Nanobody design against a DUF2505 domain-containing protein

A tryptophan on a helix is the only aromatic residue at this site on a DUF2505 domain-containing protein from Myxococcota. Around it lie leucines, prolines and polar strands and loops bearing both charges. Every structure and binding effect described here was predicted by computation, and none was measured in a laboratory.

Target sequence: MLEFTLRHTIDCNPARFWELFLDADWTQALFDDGLNFRCEVGPVEEVAGGVRRREMRVVPKVDLPGPVAKLFGDKLGYTERARLDTAKEVWSYELTLNMLADKIRLGGEMTLEPRGDERVTRVSKMWVEAKIFGIGGLVEKAAEKNMRDGWDKSAVWMNRWLAEHPAS

Starting nanobody: QVQLVETGGGLVQPGGSLRLSCTASGFTFSNYGNTWYRQAPGKQRELVAVIGLLTGEINYTDSVRGRFTISRDNTKNMVYLQMNSLKPEDTAVYYCNVGNSDSWGQGTQVTVSS

Modelled complex:
């Protein structure tokens, strides 16, 4: 299992972040324009006691080393199943790949550390486990690289979007 | 950074009451989830009460439910913890916080002693 943490400064307070992050159109724009991924954003559903759930289907653009690329071909996709615990302010998710789902598991948690009323540090704790004989570590490293790239791009897009849409 | 100031602690007999107050510099409490934590000697800091960010849902740890009340006054930009029917087990340093901030004030000592 490979675990890693990313930190990004996002130019909004936590209330605004979650309002935008749970908005389906905003999420669609992030994936379309920020990541250049195809996605279908499911509805946000309230489940008992201040928990929100969302499901998404995603066809990412990935950069994989040759042995890993041969494993997946060019049809890699995933379903993201996520929840927000509004009391703890923790977003947690797991990605189910469209192939090798019994051998590759990945997901994470995201929290926001406030920096006054204008910014947050987005803390993304992620994990990947690949139980593939011989190349599991190479798969895990490839997943880490692609997840870092995606989260980095998302921060750039979010801050550009926020600069173009000041709250008031 | 975040500057959180807790007040209202003290020494009280079992069954007594205290009202804790939280003020903040540079934060508007309604932009965040609001929390009270406590830390007894030799124990980890534990969540006591929360006002959830999106829904404003209020939750308590089981040991204080029915005895403690968290509230927020948006006009004064203050968060409170009303503590009734206090027990010796409630003895701790109490801290307020906003969201998942890792910045902590000095806290306010609550001591419940016969």
């Amino acid at each position: 299992m490979l675990e890693f943490t990313l930190r990004h400064t996002i130019d909004c307070n936590p209330a605004r972040f979650w309002e935008l992050f749970l908005d389906a159109d905003w999420t669609q724009a992030l994936f379309d324009d920020g990541l250049n991924f195809r996605c279908e954003v499911g509805p946000v559903e309230e489940v008992a006691g201040g928990v929100r759930r969302r499901e998404m289907r995603v066809v990412p653009k990935v950069d994989l080393p040759g042995p890993v690329a041969k494993l997946f071909g060019d049809k890699l996709g995933y379903t993201e199943r996520a929840r927000l615990d509004t009391a703890k302010e923790v977003w947690s998710y797991e990605l189910t790949l469209n192939m090798l789902a019994d051998k590759i598991r990945l997901g994470g948690e995201m929290t926001l550390e406030p920096r006054g009323d204008e910014r947050v540090t987005r803390v993304s704790k992620m994990w990947v486990e690949a139980k593939i004989f011989g190349i599991g570590g190479l798969v895990e490293k490839a997943a880490e690289k692609n997840m870092r790239d995606g989260w980095d791009k998302s921060a750039v897009w979010m801050n550009r979007w926020l600069a173009e849409h000041p709250a008031s | 950074q975040v500057q959180l100031v807790e007040t209202g602690g003290g020494l009280v007999q079992p069954g007594g009451s205290l009202r804790l107050s939280c003020t903040a510099s540079g934060f508007t409490f309604s932009n965040y989830g609001n929390t009270w934590y406590r830390q007894a000697p030799g124990k980890q800091r534990e969540l006591v009460a929360v006002i959830g960010l999106l829904t404003g849902e209020i939750n308590y740890t089981d040991s204080v439910r029915g005895r403690f009340t968290i509230s927020r006054d948006n006009t004064k930009n203050m968060v409170y913890l009303q503590m009734n029917s206090l027990k010796p087990e409630d003895t701790a340093v109490y801290y307020c916080n906003v969201g998942n901030s890792d910045s902590w004030g000095q806290g306010t000592q609550v001591t419940v002693s016969s």

Residues are numbered sequentially along each chain, without an antibody numbering scheme. In the starting model, the binder's CDR1 lay along target N13 to A15 and P114 to D117, CDR2 reached target P14, A15, T86, A87 and E89, and CDR3 met target K88, E89, T111 and P114. Each step made one change to the baseline, meaning the best binder up to that point.

Given L54K, the binder was predicted to bind less well than the starting design, which remained the baseline. The CDR2 leucine had rested against target T86, while the lysine variant could not be placed reliably on the target. Any explanation is therefore tentative, but a positive charge may be unwelcome near the target's hydrophobic W18 and L84 and its positive R52.

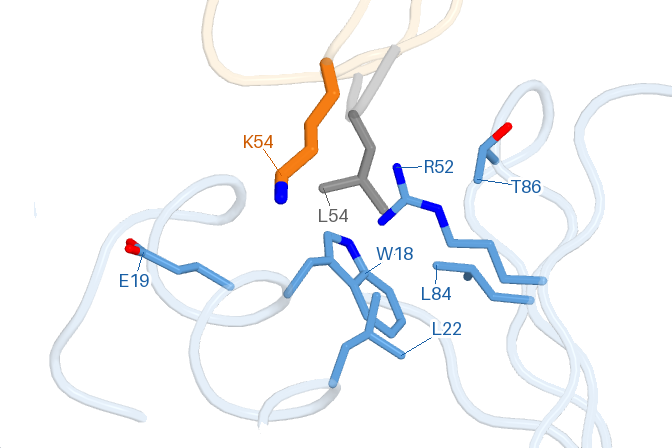
L54K is shown near target W18, R52, L84 and T86, with the old side chain in gray, the new one in orange and target residues in blue. The close-ups each come from a single predicted structure, whose polar contacts are dashed; the text counts only contacts that most of the models share.

With G99P in place, the binder appeared in the model to outbind the baseline by a wide margin, and it became the new baseline. The CDR3 glycine had only grazed target E89. Proline sat firmly against that residue, and the neighboring binder V98 came into contact with target P114. Proline supplies nonpolar surface and restricts the backbone where glycine leaves it free, so it probably both filled a gap and steadied the loop.

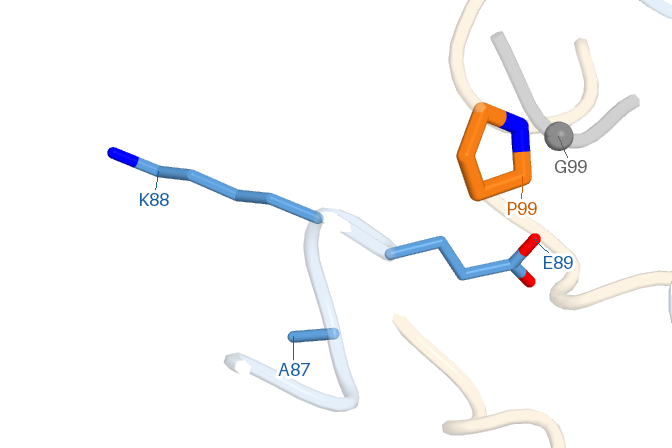
G99P is shown beside target A87, K88 and E89.

N31V moved predicted binding essentially nowhere and was not kept. Like the CDR1 asparagine, valine touched target N13 and made a backbone-to-backbone hydrogen bond with target A15. It gave up the hydrogen bond that asparagine made to target D117 in this baseline. That side-chain bond seemed dispensable, perhaps because exposed polar groups are served nearly as well by water.

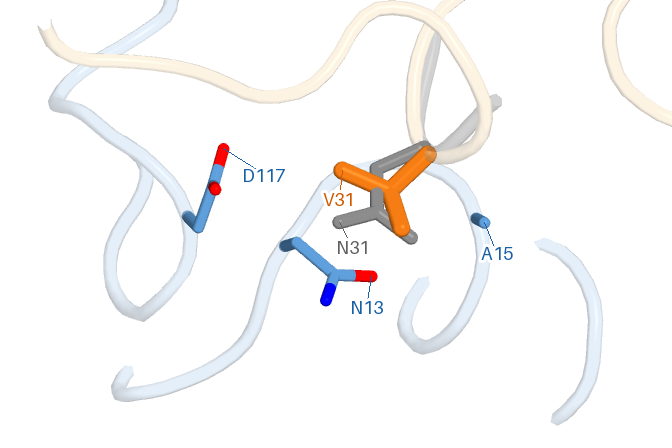
N31V is shown with target N13, A15 and D117.

The predicted change in binding for S101L was a large decrease, so serine stayed. This CDR3 serine had lain against target P114, whereas leucine found no lasting contact. Binder F27 also left target G116, binder V98 left target P114, and binder N100 lost its hydrogen bond to the backbone of target K88. Losses so widespread suggested that the loops had shifted.

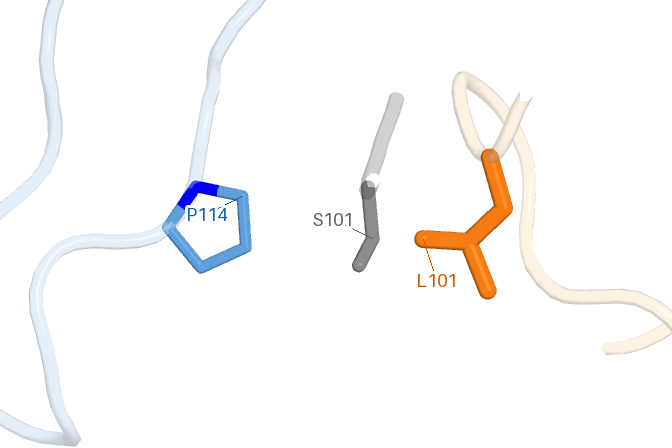
S101L is shown next to target P114.

For the G33I variant, the computed result was a heavy loss of binding, and the baseline stood. The CDR1 glycine had hydrogen-bonded to target E89 through its backbone. Isoleucine replaced that bond with packing against target T86 and E89, while binder L53 came away from target P14 and E89 and binder F27 from target G116. New polar contacts, including a salt bridge from binder E57 to target R52, did not compensate. The branched side chain probably crowded its neighbors out of position.

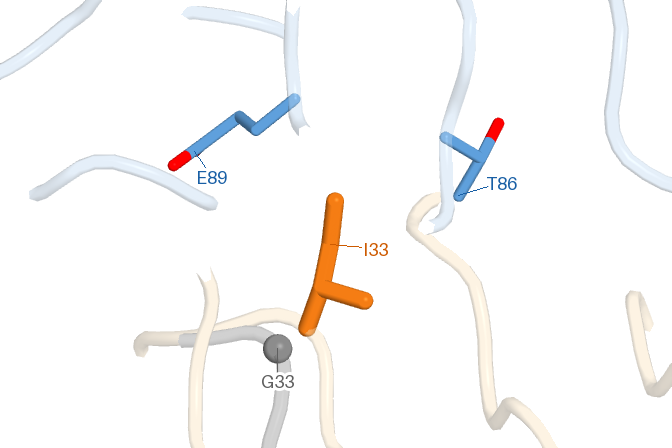
G33I is shown with target T86 and E89.

Given V98I, the binder was expected to bind much more weakly, and valine was retained. Both CDR3 side chains touched target P114, and the variant even added a hydrogen bond from binder Y32 to target D117. The contacts did not explain the loss, though the extra carbon may have strained a tight space.

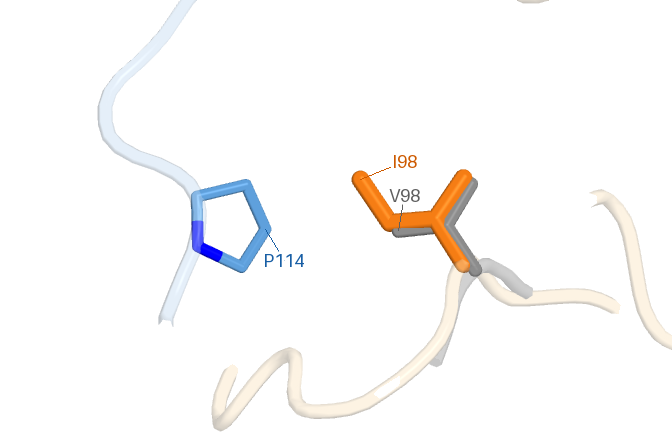
V98I is shown beside target P114.

With Y32V in place, the modelled binder fell far short of the baseline and was set aside. The CDR1 tyrosine had touched target P14 and P114 and hydrogen-bonded to the backbone of target G116. Valine still met both prolines but could not make that bond. Binder V98 and S101 lost target P114, and binder N31 lost its bond to target D117. Aromatic rings stack well on proline, and this one probably helped organize the surrounding contacts.

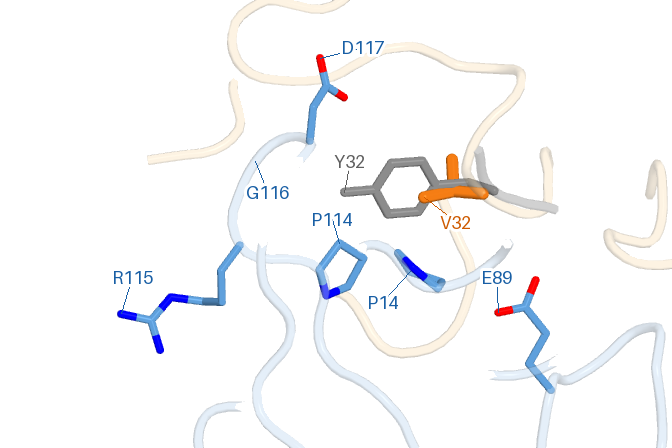
Y32V is shown among target P14, P114, G116 and D117.

L54I pushed predicted binding upward and joined G99P in the baseline. By this stage the CDR2 leucine was touching target W18, L22, R52 and T86. Isoleucine kept W18 and T86 and exchanged the others for target L84. Since the two side chains are isomers, the gain probably came from shape, with the branch nearer the backbone fitting this largely hydrophobic patch better. The earlier lysine result also fitted a preference for nonpolar residues here.

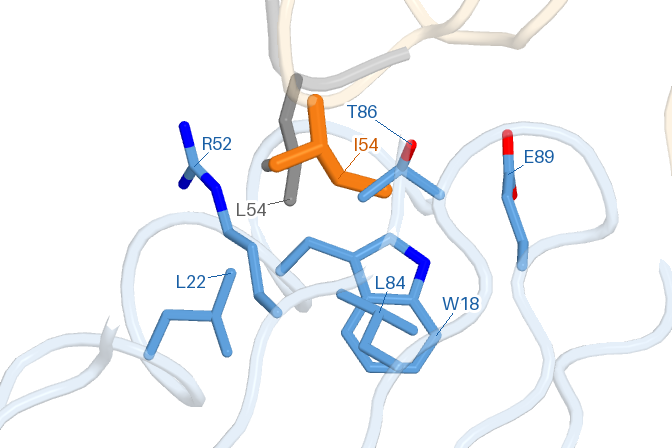
L54I is shown with target W18, L22, R52, L84 and T86.

For S101T, the computed effect on binding was a steep decline, leaving the baseline as it was. Threonine kept the serine's contact with target P114, but binder V98 lost its own, as it had with S101L. The added methyl group may have disturbed the way CDR3 settled around that proline.

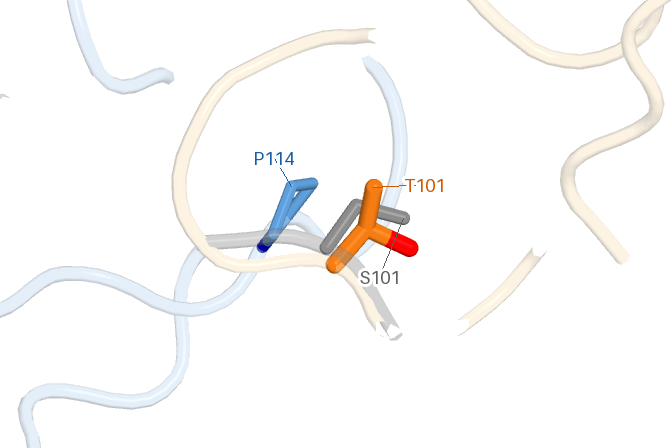
S101T is shown next to target P114.

The G52N variant showed a gain in predicted binding and was carried forward with G99P/L54I. The CDR2 glycine had made no consistent contact. Asparagine lay against target T86 and hydrogen-bonded to it, and binder T55 moved onto the same threonine. These additions apparently outweighed the loss of the backbone bond from binder G33 to target E89 and of the contact between binder V50 and target A87. A small amide is a natural partner for threonine, which offers both a hydroxyl and a methyl group.

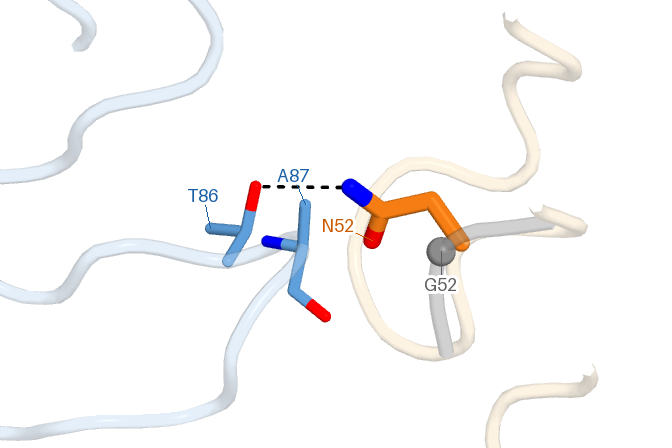
G52N is shown with target T86 and A87.

Given L53A, the binder was predicted to bind more weakly, so leucine remained. That CDR2 leucine had spanned target P14, A15 and E89, while alanine only brushed E89. Shortening the side chain probably left the nonpolar start of the target's helix uncovered.

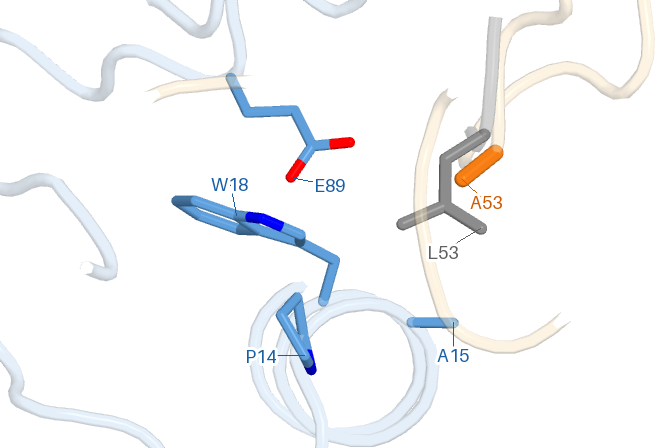
L53A is shown near target P14, A15, W18 and E89.

With S101Y in place, the binder appeared to match the baseline in predicted binding, and the change was not adopted. Tyrosine maintained the contact with target P114, which binder F27 now reached too. Binder Y32 gained hydrogen bonds to target D117 as binder N31 lost its own. Because so large a ring was tolerated, size alone could not account for the leucine and threonine results.

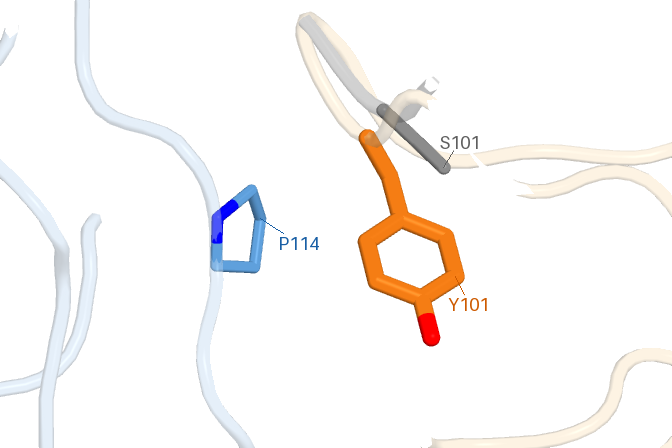
S101Y is shown beside target P114.

P99K drove predicted binding downward, and proline was kept. Lysine still touched target E89, also reached target K88, and hydrogen-bonded to the backbone of target A87, but it formed no salt bridge with the glutamate. Binder V98 left target P114, and binder N100 traded its bond to the backbone of target K88 for one to that of target L112. The loop seemed to settle less favorably without proline's constraint.

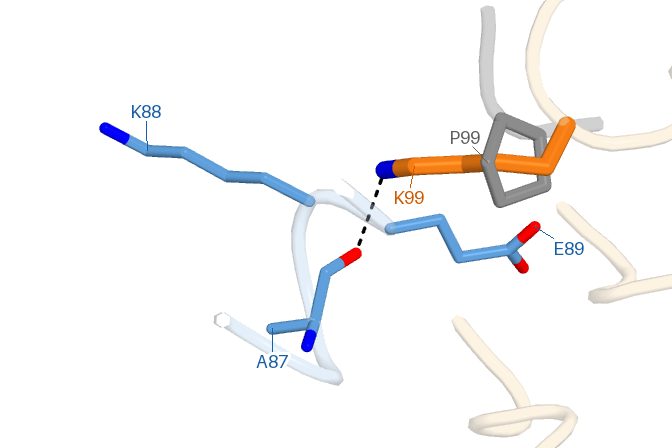
P99K is shown with target A87, K88 and E89.

The predicted change in binding for T28S was negligible, and the baseline kept threonine. Both CDR1 residues hydrogen-bonded to target D117 through backbone and side chain. Serine retains the hydroxyl, so the missing methyl group apparently contributed little.

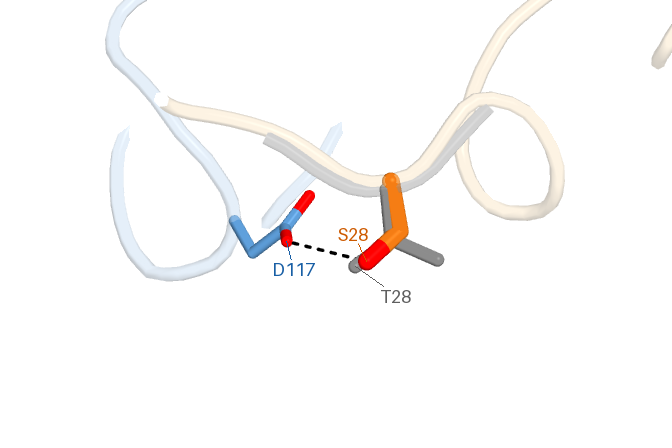
T28S is shown next to target D117.

For the L53F variant, the modelled outcome was a large loss of binding relative to the baseline, which was unchanged. Phenylalanine preserved the leucine's contacts with target P14, A15 and E89 and added target W18, so no lost contact accounted for the drop. Taken with L53A, the result suggested a space that leucine filled well and a rigid ring overfilled.

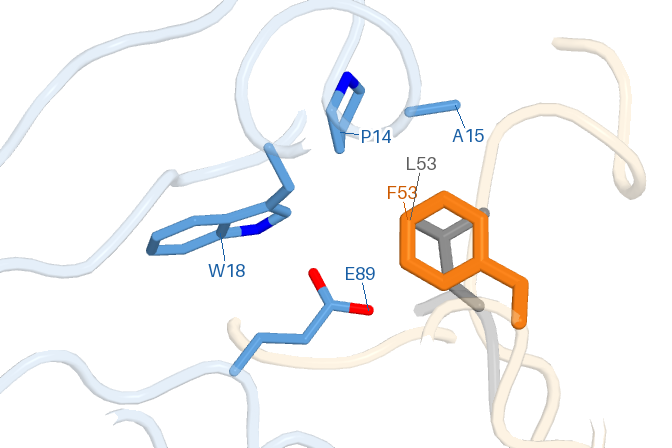
L53F is shown among target P14, A15, W18 and E89.

Given S101N, the binder was expected to bind about as before, and serine was left in place. Asparagine touched target P114 just as serine had, with nothing else altered. The tolerated replacements, tyrosine and asparagine, both left binder V98 against target P114, whereas leucine and threonine had not. That contact may have been what separated them, although no simple rule of size or polarity explained it.

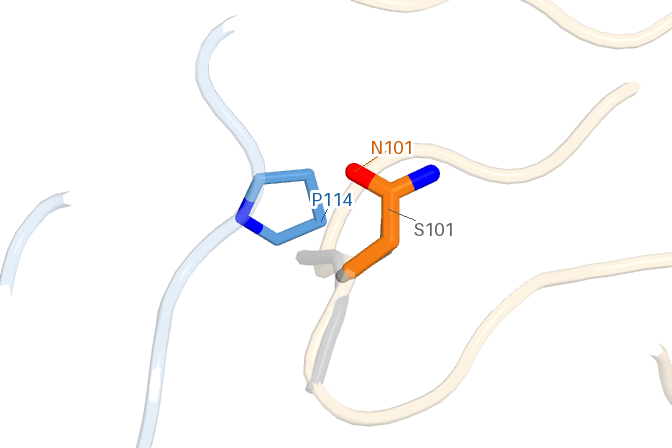
S101N is shown beside target P114.

With P99H in place, the modelled binder underperformed the baseline and was dropped. Histidine added contact with target K88, including a hydrogen bond to its backbone, and still touched target E89. As with lysine, binder V98 lost target P114 and binder N100 switched from target K88 to L112. The same rearrangement from such different side chains supported the inference that proline's value lay in shaping the loop.

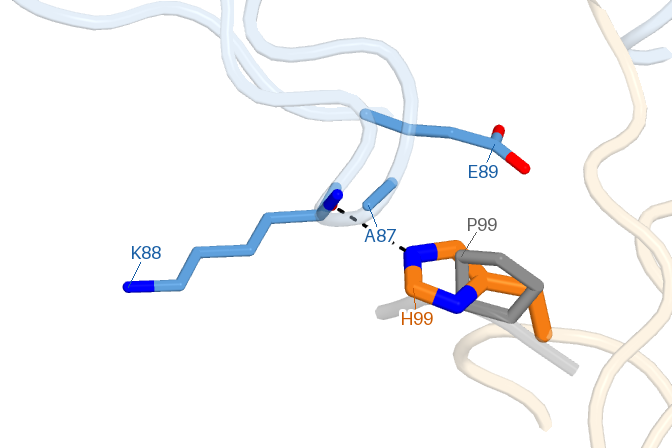
P99H is shown with target A87, K88 and E89.

T28N left predicted binding about level and was not taken up. Asparagine reproduced the threonine's backbone and side-chain hydrogen bonds to target D117 and added some packing against it, to no evident benefit. Each small hydrogen-bond donor tried here seemed to serve equally well.

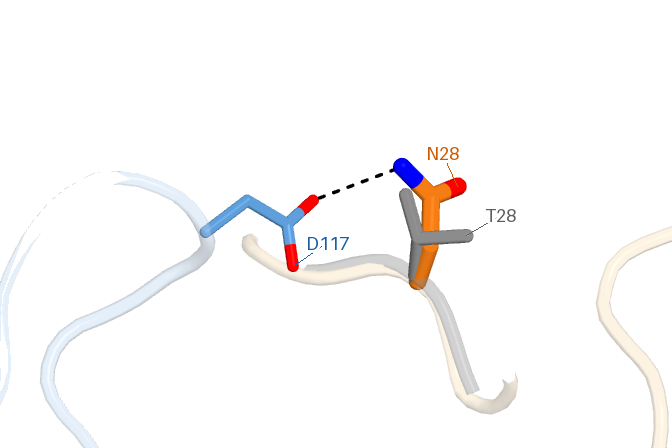
T28N is shown next to target D117.

The best design overall was G52N/L54I/G99P. It was predicted to bind far better than the starting nanobody, with a confidently modelled interface.

Final nanobody: QVQLVETGGGLVQPGGSLRLSCTASGFTFSNYGNTWYRQAPGKQRELVAVINLITGEINYTDSVRGRFTISRDNTKNMVYLQMNSLKPEDTAVYYCNVPNSDSWGQGTQVTVSS

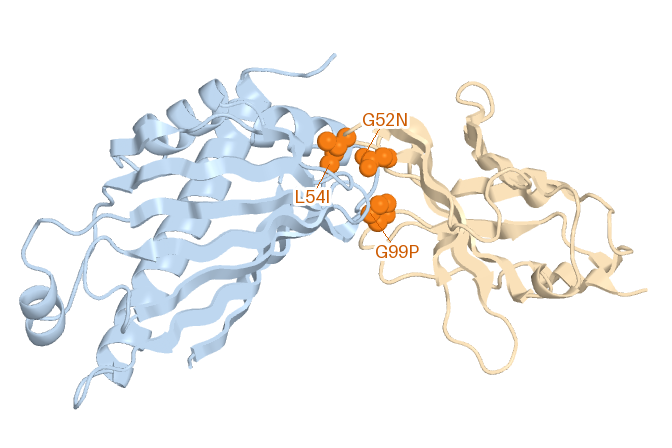
The final complex is shown with the target in pale blue, the binder in pale orange and the side chains that differ from the start as orange spheres.

For this target, the predictions favored close fit over added contacts. In CDR3 they favored proline at 99 against target E89 and valine at 98 against target P114. In CDR2 they favored asparagine at 52 for target T86, leucine at 53 over target P14 and A15, and isoleucine at 54 against target W18 and L84. In CDR1 they favored tyrosine at 32, meeting both target prolines and the backbone of target G116, with glycine beside it at 33. There was latitude at binder 28, where threonine, serine and asparagine all bonded to target D117, at 31, which accepted valine, and at 101, which accepted tyrosine or asparagine. The predictions argued against extra bulk at binder 33 or 98, shrinking 32, shrinking or enlarging 53, lysine at 54, replacing the proline at 99, and leucine or threonine at 101.